# Changing a minibinder for the chaperone SycN, trial by trial

The target is SycN, a type III secretion chaperone from Pseudoalteromonas; the sequence used may be one domain of it.

Target sequence: MTDWLESSLDGFLAKLGLPMQPWQSSPHLSLQFDGDITCEISVLDSQLMVSFLTPIVLSSQTQVLAYLTKMNPIHFQKGQFFRYHWYQNQAIVQLNLAHEEVTEIALEQAFTALLNESQTIKAL

Starting binder sequence, 93 residues: SIIEKLLKLADDIDEAVEEIAKGSGDPNLIKAYVSAFVYEDDDGNEVADVEVGLIVRDKKLAERIKRVIKEVGKKNGFVVEVETFFLAGASNN

A model of the two together, with the target as the first chain:
Amino acid sequence: MTDWLESSLDGFLAKLGLPMQPWQSSPHLSLQFDGDITCEISVLDSQLMVSFLTPIVLSSQTQVLAYLTKMNPIHFQKGQFFRYHWYQNQAIVQLNLAHEEVTEIALEQAFTALLNESQTIKAL
Amino acid sequence: SIIEKLLKLADDIDEAVEEIAKGSGDPNLIKAYVSAFVYEDDDGNEVADVEVGLIVRDKKLAERIKRVIKEVGKKNGFVVEVETFFLAGASNN
């Protein structure tokens, strides 16, 4: 993990009012937002994975899963499109960034895009 | 419906992975995200391409979990592709 990557992550977190993180020993961070949206950031060997998780309400489960399975491009290597998953009754919207693409601006843009899409899923 | 089958598949995968994760040193760092793309084949039947994203630290553990996920997929009538993502600092062996 490069110093640039850690600096970009911690610079972005500082804008959220969060302290520097020990990314070398703990390459994962979970952030809880108002409402019930969780953001998870995972530093992987080759990329940064940013995920927004929202609980799937039982009454809308079928609509949410239909959305996730129609919108999901399986080919993550196209990079610019959301990946959609589900895990333990949570809908997940996910973006992956190559390590060299990670900047504070790229993180702000990814956060905004993921949050907007998670709110769309929540409204289903 | 295919959505109901995918729900069952995801539940079965979660159970199997959680059981393996409980036996590991870092159960909270193991995640298996299920994704699927649902479409119609040439005959008009609904089909799903199923992929699991597996986040893990240890390569040997990843191979165990991958095998279990594929067996659960087969039992549920799906060919499941597994993509493994290693947390930074994992061995590249």
């Amino acid at each position: 993990m490069t110093d640039w990557l850690e600096s970009s992550l911690d610079g972005f977190l500082a804008k959220l009012g969060l302290p520097m993180q020990p990314w070398q020993s703990s390459p994962h961070l979970s952030l809880q937002f108002d409402g019930d949206i969780t953001c998870e950031i995972s530093v992987l060997d080759s990329q940064l994975m940013v995920s927004f998780l929202t609980p799937i309400v039982l009454s809308s489960q079928t609509q949410v899963l239909a959305y996730l399975t129609k919108m999901n491009p399986i080919h993550f290597q196209k990079g610019q499109f959301f990946r959609y998953h589900w895990y333990q009754n949570q809908a997940i919207v996910q973006l992956n960034l190559a390590h060299e693409e990670v900047t504070e601006i790229a993180l702000e843009q990814a956060f905004t895009a993921l949050l907007n899409e998670s709110q769309t899923i929540k409204a289903l | 419906s295919i959505i109901e089958k995918l729900l069952k598949l995801a539940d079965d995968i979660d159970e199997a992975v959680e059981e393996i994760a409980k036996g590991s040193g870092d159960p909270n760092l193991i995640k298996a995200y299920v994704s699927a793309f649902v479409y119609e084949d040439d005959d008009g039947n609904e089909v799903a391409d199923v992929e699991v994203g597996l986040i893990v630290r240890d390569k040997k553990l990843a191979e165990r979990i991958k095998r279990v996920i594929k067996e659960v997929g087969k039992k549920n009538g799906f060919v499941v592709e597994v993509e493994t993502f290693f947390l930074a600092g994992a061995s590249n062996n």

All structures here are computed models, and every verdict on binding is read from those models and not from an experiment.

1. The first trial makes the mutation L6F in the binder's first helix. Next to the current lead, the starting design, the L6F variant is predicted to bind the target equally well. L6 rests against the target's W86. F6 turns to the target's L65 instead, while the binder's neighboring L7 picks up W86 and lets go of Q61. A10 and V34 both lose their contact with W86. Phenylalanine is larger but still apolar, which probably explains why the greasy patch tolerates it. The lead stays as it was.

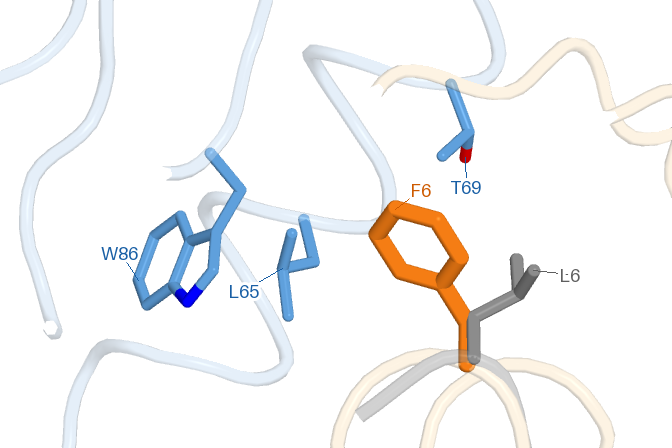
Close-up of L6F, with the old side chain in gray, the new one in orange and the target's L65, T69 and W86 in blue. Only one of the repeated predictions is pictured each time, with dashes for its possible hydrogen bonds; only those that persist from model to model count as bonds in the text.

2. The next mutation is F85L, on the binder's third strand. The interaction between the target and the F85L variant is unaffected, according to the prediction. F85 covers the target's L44, Q47 and M49, whereas the smaller L85 keeps only L44. Leucine is still apolar, so the contact with L44 may be the part that matters most here. The lead does not change.

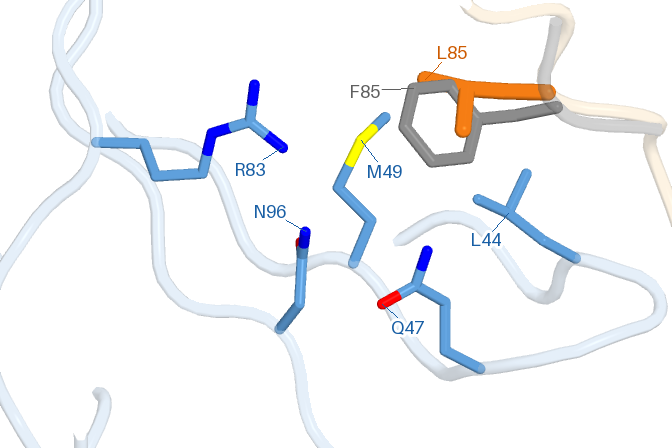
Close-up of F85L, with the target's L44, Q47, M49, R83 and N96.

3. Four mutations come together: F37Y on strand 1, E51D on strand 2, and A88V and N92P in the loop near the C-terminus. Predicted affinity for this variant stays the same. F37 sits against the target's I74, while Y37 only grazes T69, K70 and N72. E51 has a glancing contact with the target's I74 and R83, which D51 loses. V88 keeps the backbone pairing with the target's V43 and adds contact with M1, as a bulkier apolar side chain plausibly would. Position 92 is clear of the target both before and after. Gains and losses may cancel, but the bundle cannot show that. The lead is kept.

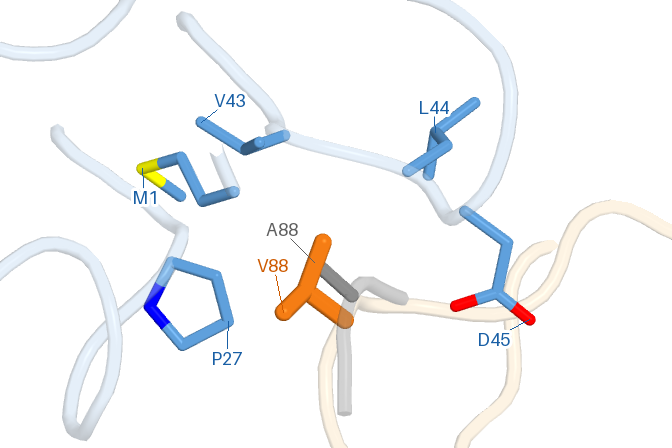
Close-up of A88V, with the target's M1, P27, V43, L44 and D45.

4. I3Q places a polar side chain near the start of helix 1. Bottom line on I3Q: predicted binding is unaffected. Both I3 and Q3 lie against the target's L65, probably because glutamine's carbon chain can still cover an apolar neighbor. Elsewhere, F37 gains contact with the target's M71. Two hydrogen bonds disappear: the one from the D14 side chain to the backbone of Q88, and the one from the A36 backbone to N72. The model shows no net cost for losing them. The lead remains unchanged.

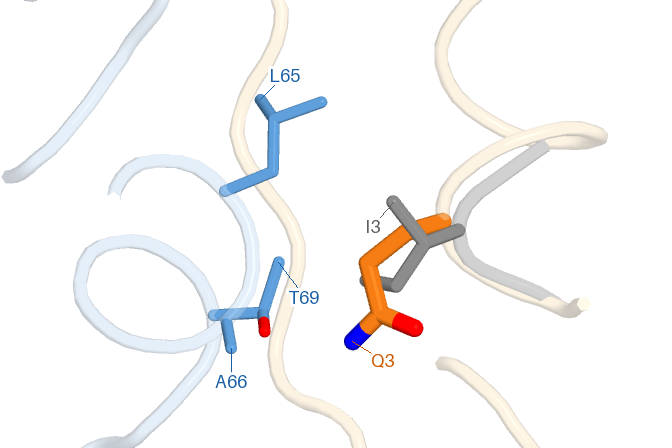
Close-up of I3Q, with the target's L65, A66 and T69.

5. This trial combines K31F, Y33F and A36D on strand 1 with F86M on strand 3. Per the model, the combination probably lowers affinity for the target, and by a large margin. In the lead, K31 forms a salt bridge with the target's E40. Y33 hydrogen-bonds to E40 and covers H85, Y87 and I92. A36 touches W86 and uses its backbone to reach N72, and F86 pairs backbone to backbone with D45. The variant's complex is not modelled reliably enough to read any new contacts. Losing the positive charge opposite E40 and placing an acid beside W86 are both plausible faults, but the four mutations cannot be separated. The lead carries on.

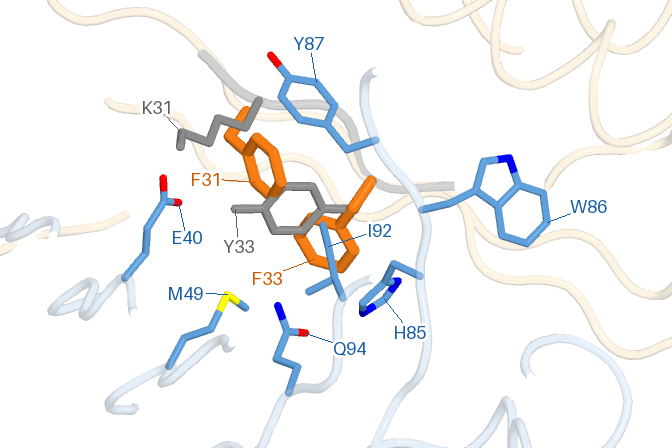
Close-up of Y33F and K31F, laid onto the earlier design's pose, with the target's E40, M49, H85, W86, Y87, I92 and Q94.

6. Another set of four follows: L6D and L7I on helix 1, I55V on strand 2 and F86Y on strand 3. Next to the current lead, this variant is predicted to bind the target worse. L6 covers the target's W86, but D6 only brushes L65. I7 keeps L65 and loses Q61. V55 has just a light touch on S42, L44 and M49, where I55 sits firmly on M49. Y86 keeps its backbone pairing with D45. D14 shifts from the Q88 backbone to Y87, I30 gains H28, Y33 loses Y87, and the A36 backbone loses N72. An acid in an apolar patch is a likely problem, though the bundle does not prove it. The lead stands.

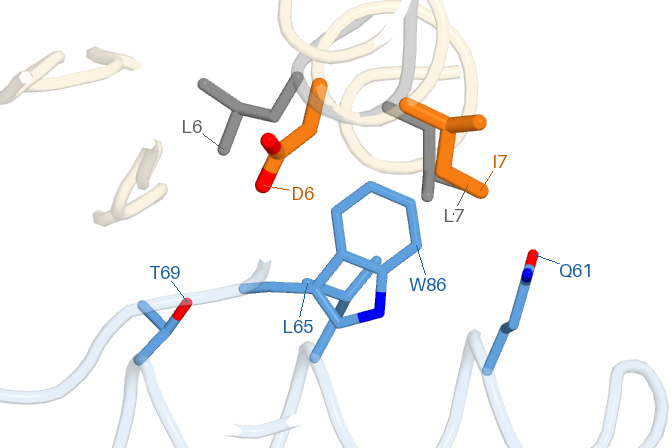
Close-up of L7I and L6D, with the target's Q61, L65, T69 and W86.

7. Y33F is now tried alone, in the middle of strand 1. The interaction between the target and the Y33F variant is unaffected in the prediction. Y33 hydrogen-bonds to the target's E40 and lies against H85, Y87 and I92. F33 gives up that hydrogen bond and contacts M49, H85, I92 and Q94. F37 gains N72, and L87 loses P27. The aromatic ring is retained, and its packing may make up for the missing hydroxyl. Y33F alone is therefore unlikely to account for the failure in trial 5. The lead is not replaced.

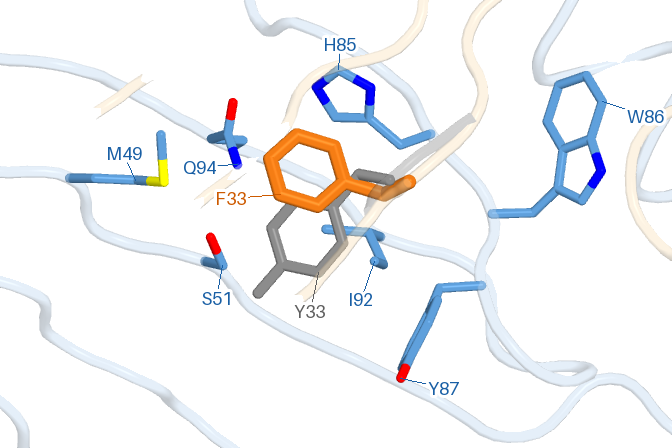
Close-up of Y33F, with the target's M49, S51, H85, W86, Y87, I92 and Q94.

8. E83L changes an acid on strand 3 to an apolar residue. Predicted affinity for the E83L variant goes down. The binder's E83 forms a salt bridge with the target's R83, while L83 has no lasting contact with the target. D14 does gain contact with Y87. The likely reason for the loss is that leucine cannot answer the arginine's positive charge. The lead is retained.

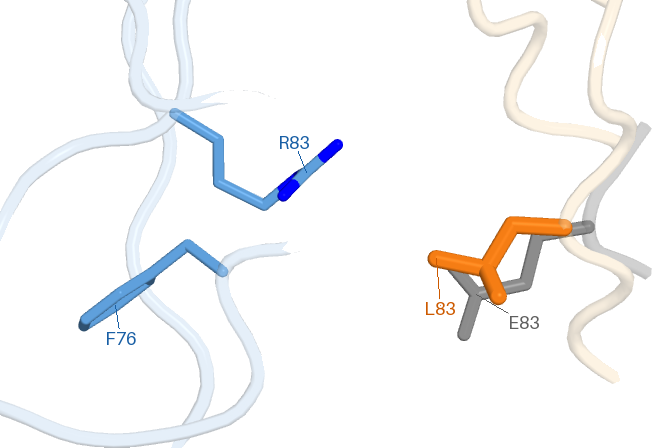
Close-up of E83L, with the target's F76 and R83.

9. I3T returns to the start of helix 1. Bottom line on I3T: binding is unaffected, as far as the model can tell. T3 still rests on the target's L65, as I3 does. The hydrogen bonds from D14 to the Q88 backbone and from the A36 backbone to N72 are lost, just as with I3Q. Threonine's methyl group probably offers enough apolar surface to keep the contact with L65. The lead is the same as before.

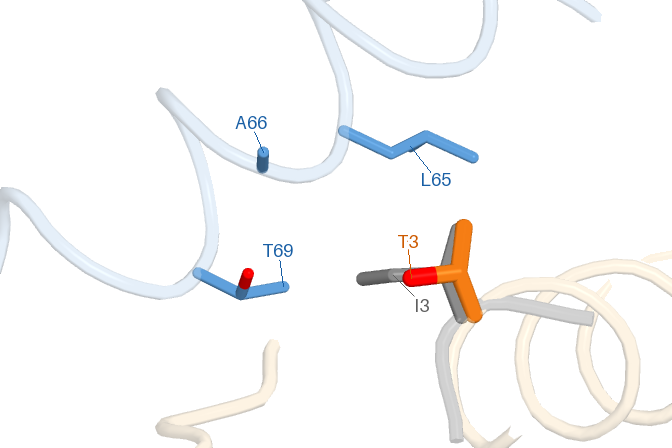
Close-up of I3T, with the target's L65, A66 and T69.

10. G53D gives a side chain to a bare position on strand 2. Per the model, G53D probably boosts affinity for the target. G53 has no lasting contact with the target, whereas D53 forms a salt bridge with R83 and sits against H85. The binder's E83 gives up its own salt bridge with R83, and A36 loses W86. A negative charge near R83 is the natural explanation for the gain. G53D is carried forward, and this variant becomes the current lead.

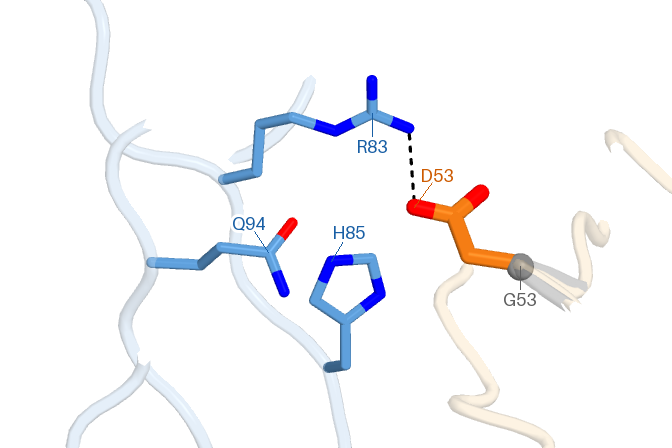
Close-up of G53D, with the target's R83, H85 and Q94.

11. D14A shortens a side chain on helix 1. Next to the current lead, the D14A variant is predicted to bind the target worse. D14 hydrogen-bonds to the backbone of the target's Q88 and also lies against that residue. A14 touches Y87 instead, and K31 loses its contact with Y87. Losing a polar partner for Q88 may contribute. It is not a full explanation, because the same hydrogen bond vanished in trials 4 and 9 without a predicted penalty. The lead keeps D14.

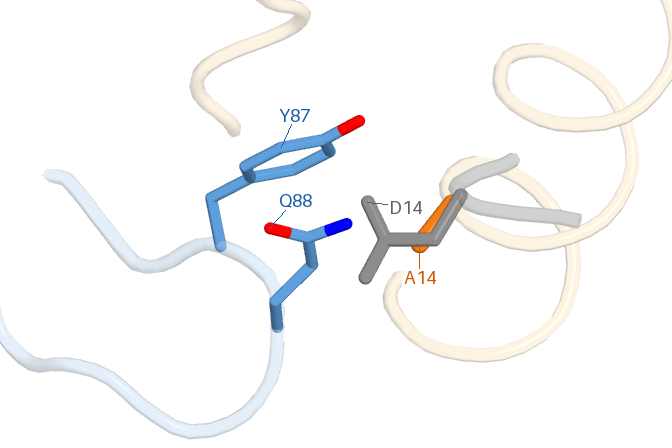
Close-up of D14A, with the target's Y87 and Q88.

12. I55M swaps one apolar side chain for another on strand 2. The interaction between the target and the I55M variant suffers, by the model's estimate. Both I55 and M55 rest against the target's M49. The one listed loss is elsewhere, where L87 no longer touches P27. Methionine is more flexible than isoleucine, which might make the contact less favorable, but the contacts themselves do not settle the matter. The lead keeps I55.

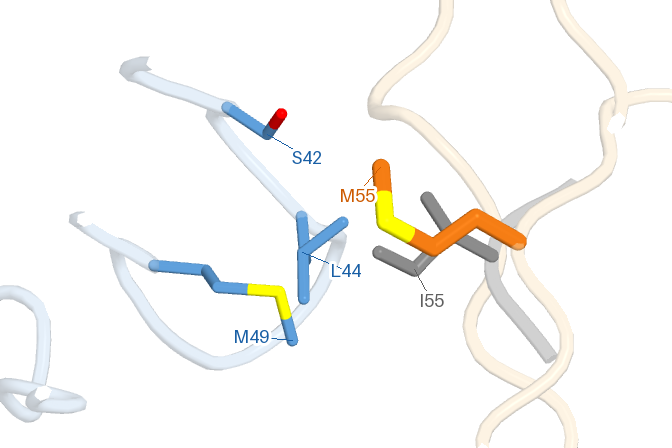
Close-up of I55M, with the target's S42, L44 and M49.

13. L87V trims a side chain in the loop after strand 3. Predicted affinity for the L87V variant goes down. V87 still reaches the target's P27, as L87 does. F85 even gains Q47, and the backbone of G89 gains a hydrogen bond to D45. Valine is smaller and may cover less apolar surface, but the listed contacts do not explain the loss. The lead keeps L87.

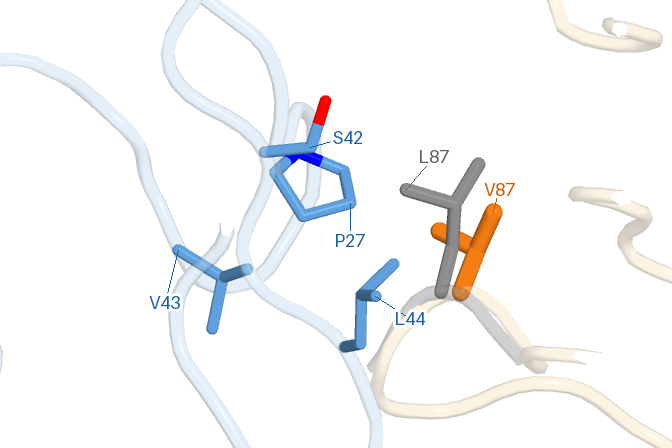
Close-up of L87V, with the target's P27, S42, V43 and L44.

14. D53I revisits the position changed in trial 10. Bottom line on D53I: poorer predicted binding. D53 pairs with the target's R83 and sits against H85, while I53 keeps only H85. The binder's E83 takes back the salt bridge with R83, and S35 gains hydrogen bonds to N72 and to the backbone of Y84. D14 loses its packing against Q88. The missing acid at position 53 is the likeliest cause, even though E83 partly fills in. The lead keeps D53.

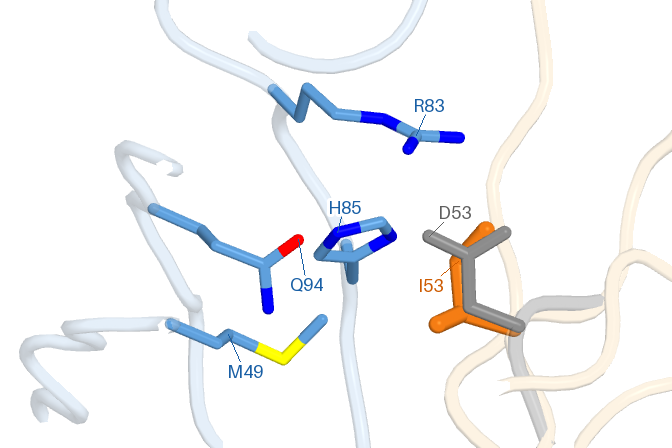
Close-up of D53I, with the target's M49, R83, H85 and Q94.

15. A10M enlarges a small residue on the target-facing side of helix 1. Per the model, A10M probably boosts affinity for the target. A10 touches only W86, while M10 covers both L65 and W86. I3 gains A66 and L7 gains W86, although V34 loses W86. A longer apolar side chain probably fills this greasy surface better than alanine. A10M joins G53D in the new current lead.

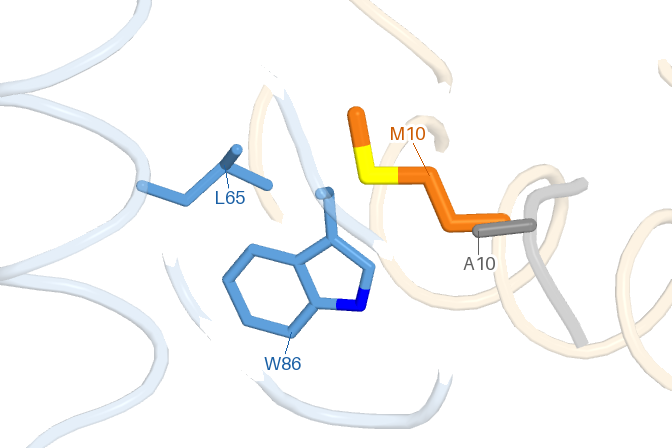
Close-up of A10M, with the target's L65 and W86.

16. Four mutations arrive at once: L7E on helix 1, Y33V and F37Q on strand 1, and A88H in the loop near the C-terminus. Next to the current lead, this variant is predicted to bind the target far worse. L7 lies on the target's Q61, L65 and W86. Y33 hydrogen-bonds to E40 and covers H85, Y87 and I92. F37 skims T69, and A88 pairs with V43 through the backbone and also packs there. The new complex is too uncertain in the model for its contacts to be trusted. A charged glutamate facing L65 and W86 is a plausible culprit, but no single mutation can be blamed. The lead holds.

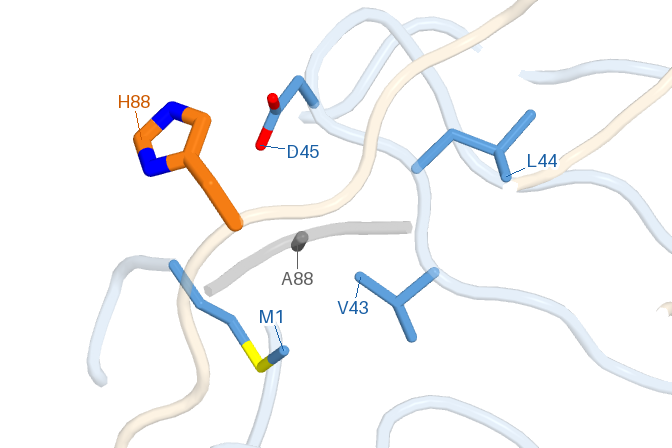
Close-up of A88H, laid onto the earlier design's pose, with the target's M1, V43, L44 and D45.

17. This set joins K31R, Y33F and F37Y on strand 1 with A88N in the loop. The interaction between the target and this variant benefits, according to the prediction. R31 keeps both the salt bridge with E40 and the contact with Y87. F33 loses the hydrogen bond to E40 but still covers H85, Y87 and I92. Y37 settles on I74, where F37 had only skimmed T69. N88 keeps the backbone pairing with V43, touches M1 and L44 as well, and adds a hydrogen bond to D45. The I30 backbone also gains one to Y87. Asparagine's polarity suits D45, but the credit belongs to the set as a whole. All four mutations enter the current lead.

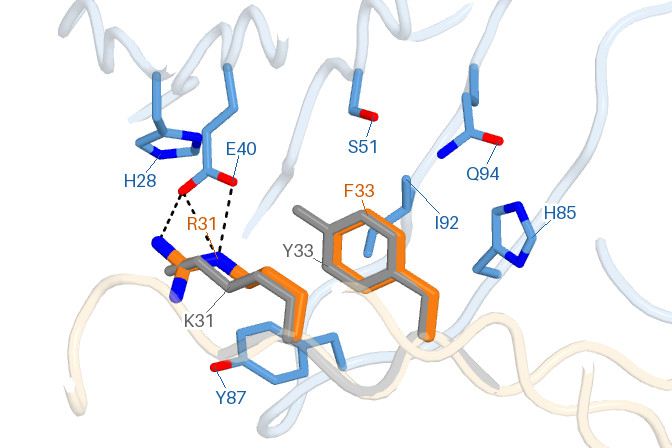
Close-up of Y33F and K31R, with the target's H28, E40, S51, H85, Y87, I92 and Q94.

18. R57S shortens a loop side chain. Predicted affinity for the R57S variant stays the same. R57 hydrogen-bonds to the backbone of the target's S25, whereas S57 has no lasting contact. The I30 backbone loses its hydrogen bond to Y87, and F85 gains M49. Serine is probably too short to reach S25, yet the model shows no net cost. The lead keeps R57.

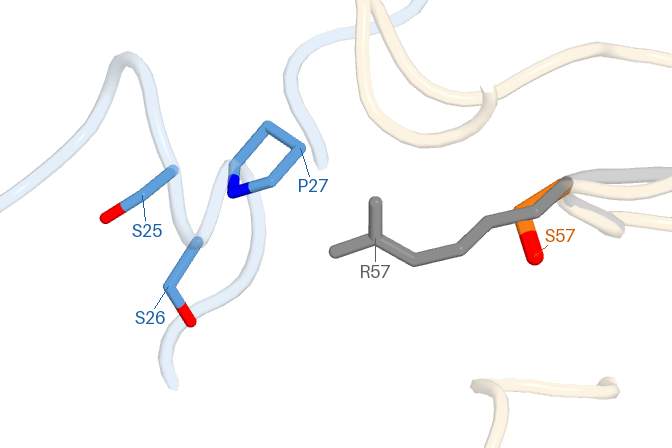
Close-up of R57S, with the target's S25, S26 and P27.

The overall best is the lead set in trial 17. It carries A10M, K31R, Y33F, F37Y, G53D and A88N, and it is predicted to bind far better than the starting design.

Final binder sequence: SIIEKLLKLMDDIDEAVEEIAKGSGDPNLIRAFVSAYVYEDDDGNEVADVEVDLIVRDKKLAERIKRVIKEVGKKNGFVVEVETFFLNGASNN

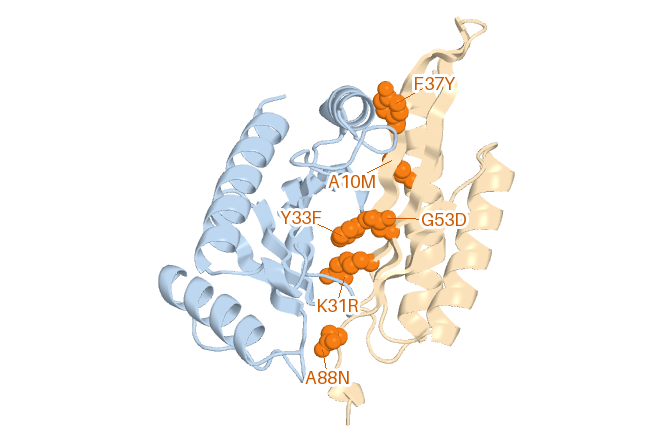
The whole final complex, with the target in pale blue, the binder in pale orange and the side chains that differ from the start as orange spheres.

**What this target wants from a binder**

The predictions favor an apolar face on helix 1 against the target's L65 and W86. Methionine at position 10 does better than alanine, and position 6 accepts leucine or phenylalanine. Leucine at position 7 is the safe choice, since its replacements appeared only in losing sets. Acids on this face, at 6 or 7, are best avoided, though that too rests on combined mutations. Position 3 is forgiving. At position 14, at the edge of this face, aspartate is favored over alanine.

On strand 1, the predictions favor a positive charge at position 31, opposite the target's E40, and an aromatic ring at 33, near H85 and I92. Tyrosine and phenylalanine do equally well at 33 when swapped alone. Tyrosine at 37 is acceptable, but its own contribution is unproven.

The target's R83 calls for acid. Aspartate at 53 is favored over both glycine and isoleucine, and replacing E83 with leucine was costly when 53 was still glycine.

Around the target's P27, V43, L44 and M49, the predictions favor isoleucine at 55 over methionine and leucine at 87 over valine, so similar apolar residues are not always interchangeable. Position 85 tolerates leucine in place of phenylalanine. Asparagine at 88 looks promising beside D45, but it was tested only within a winning set. Position 57 appears free to vary.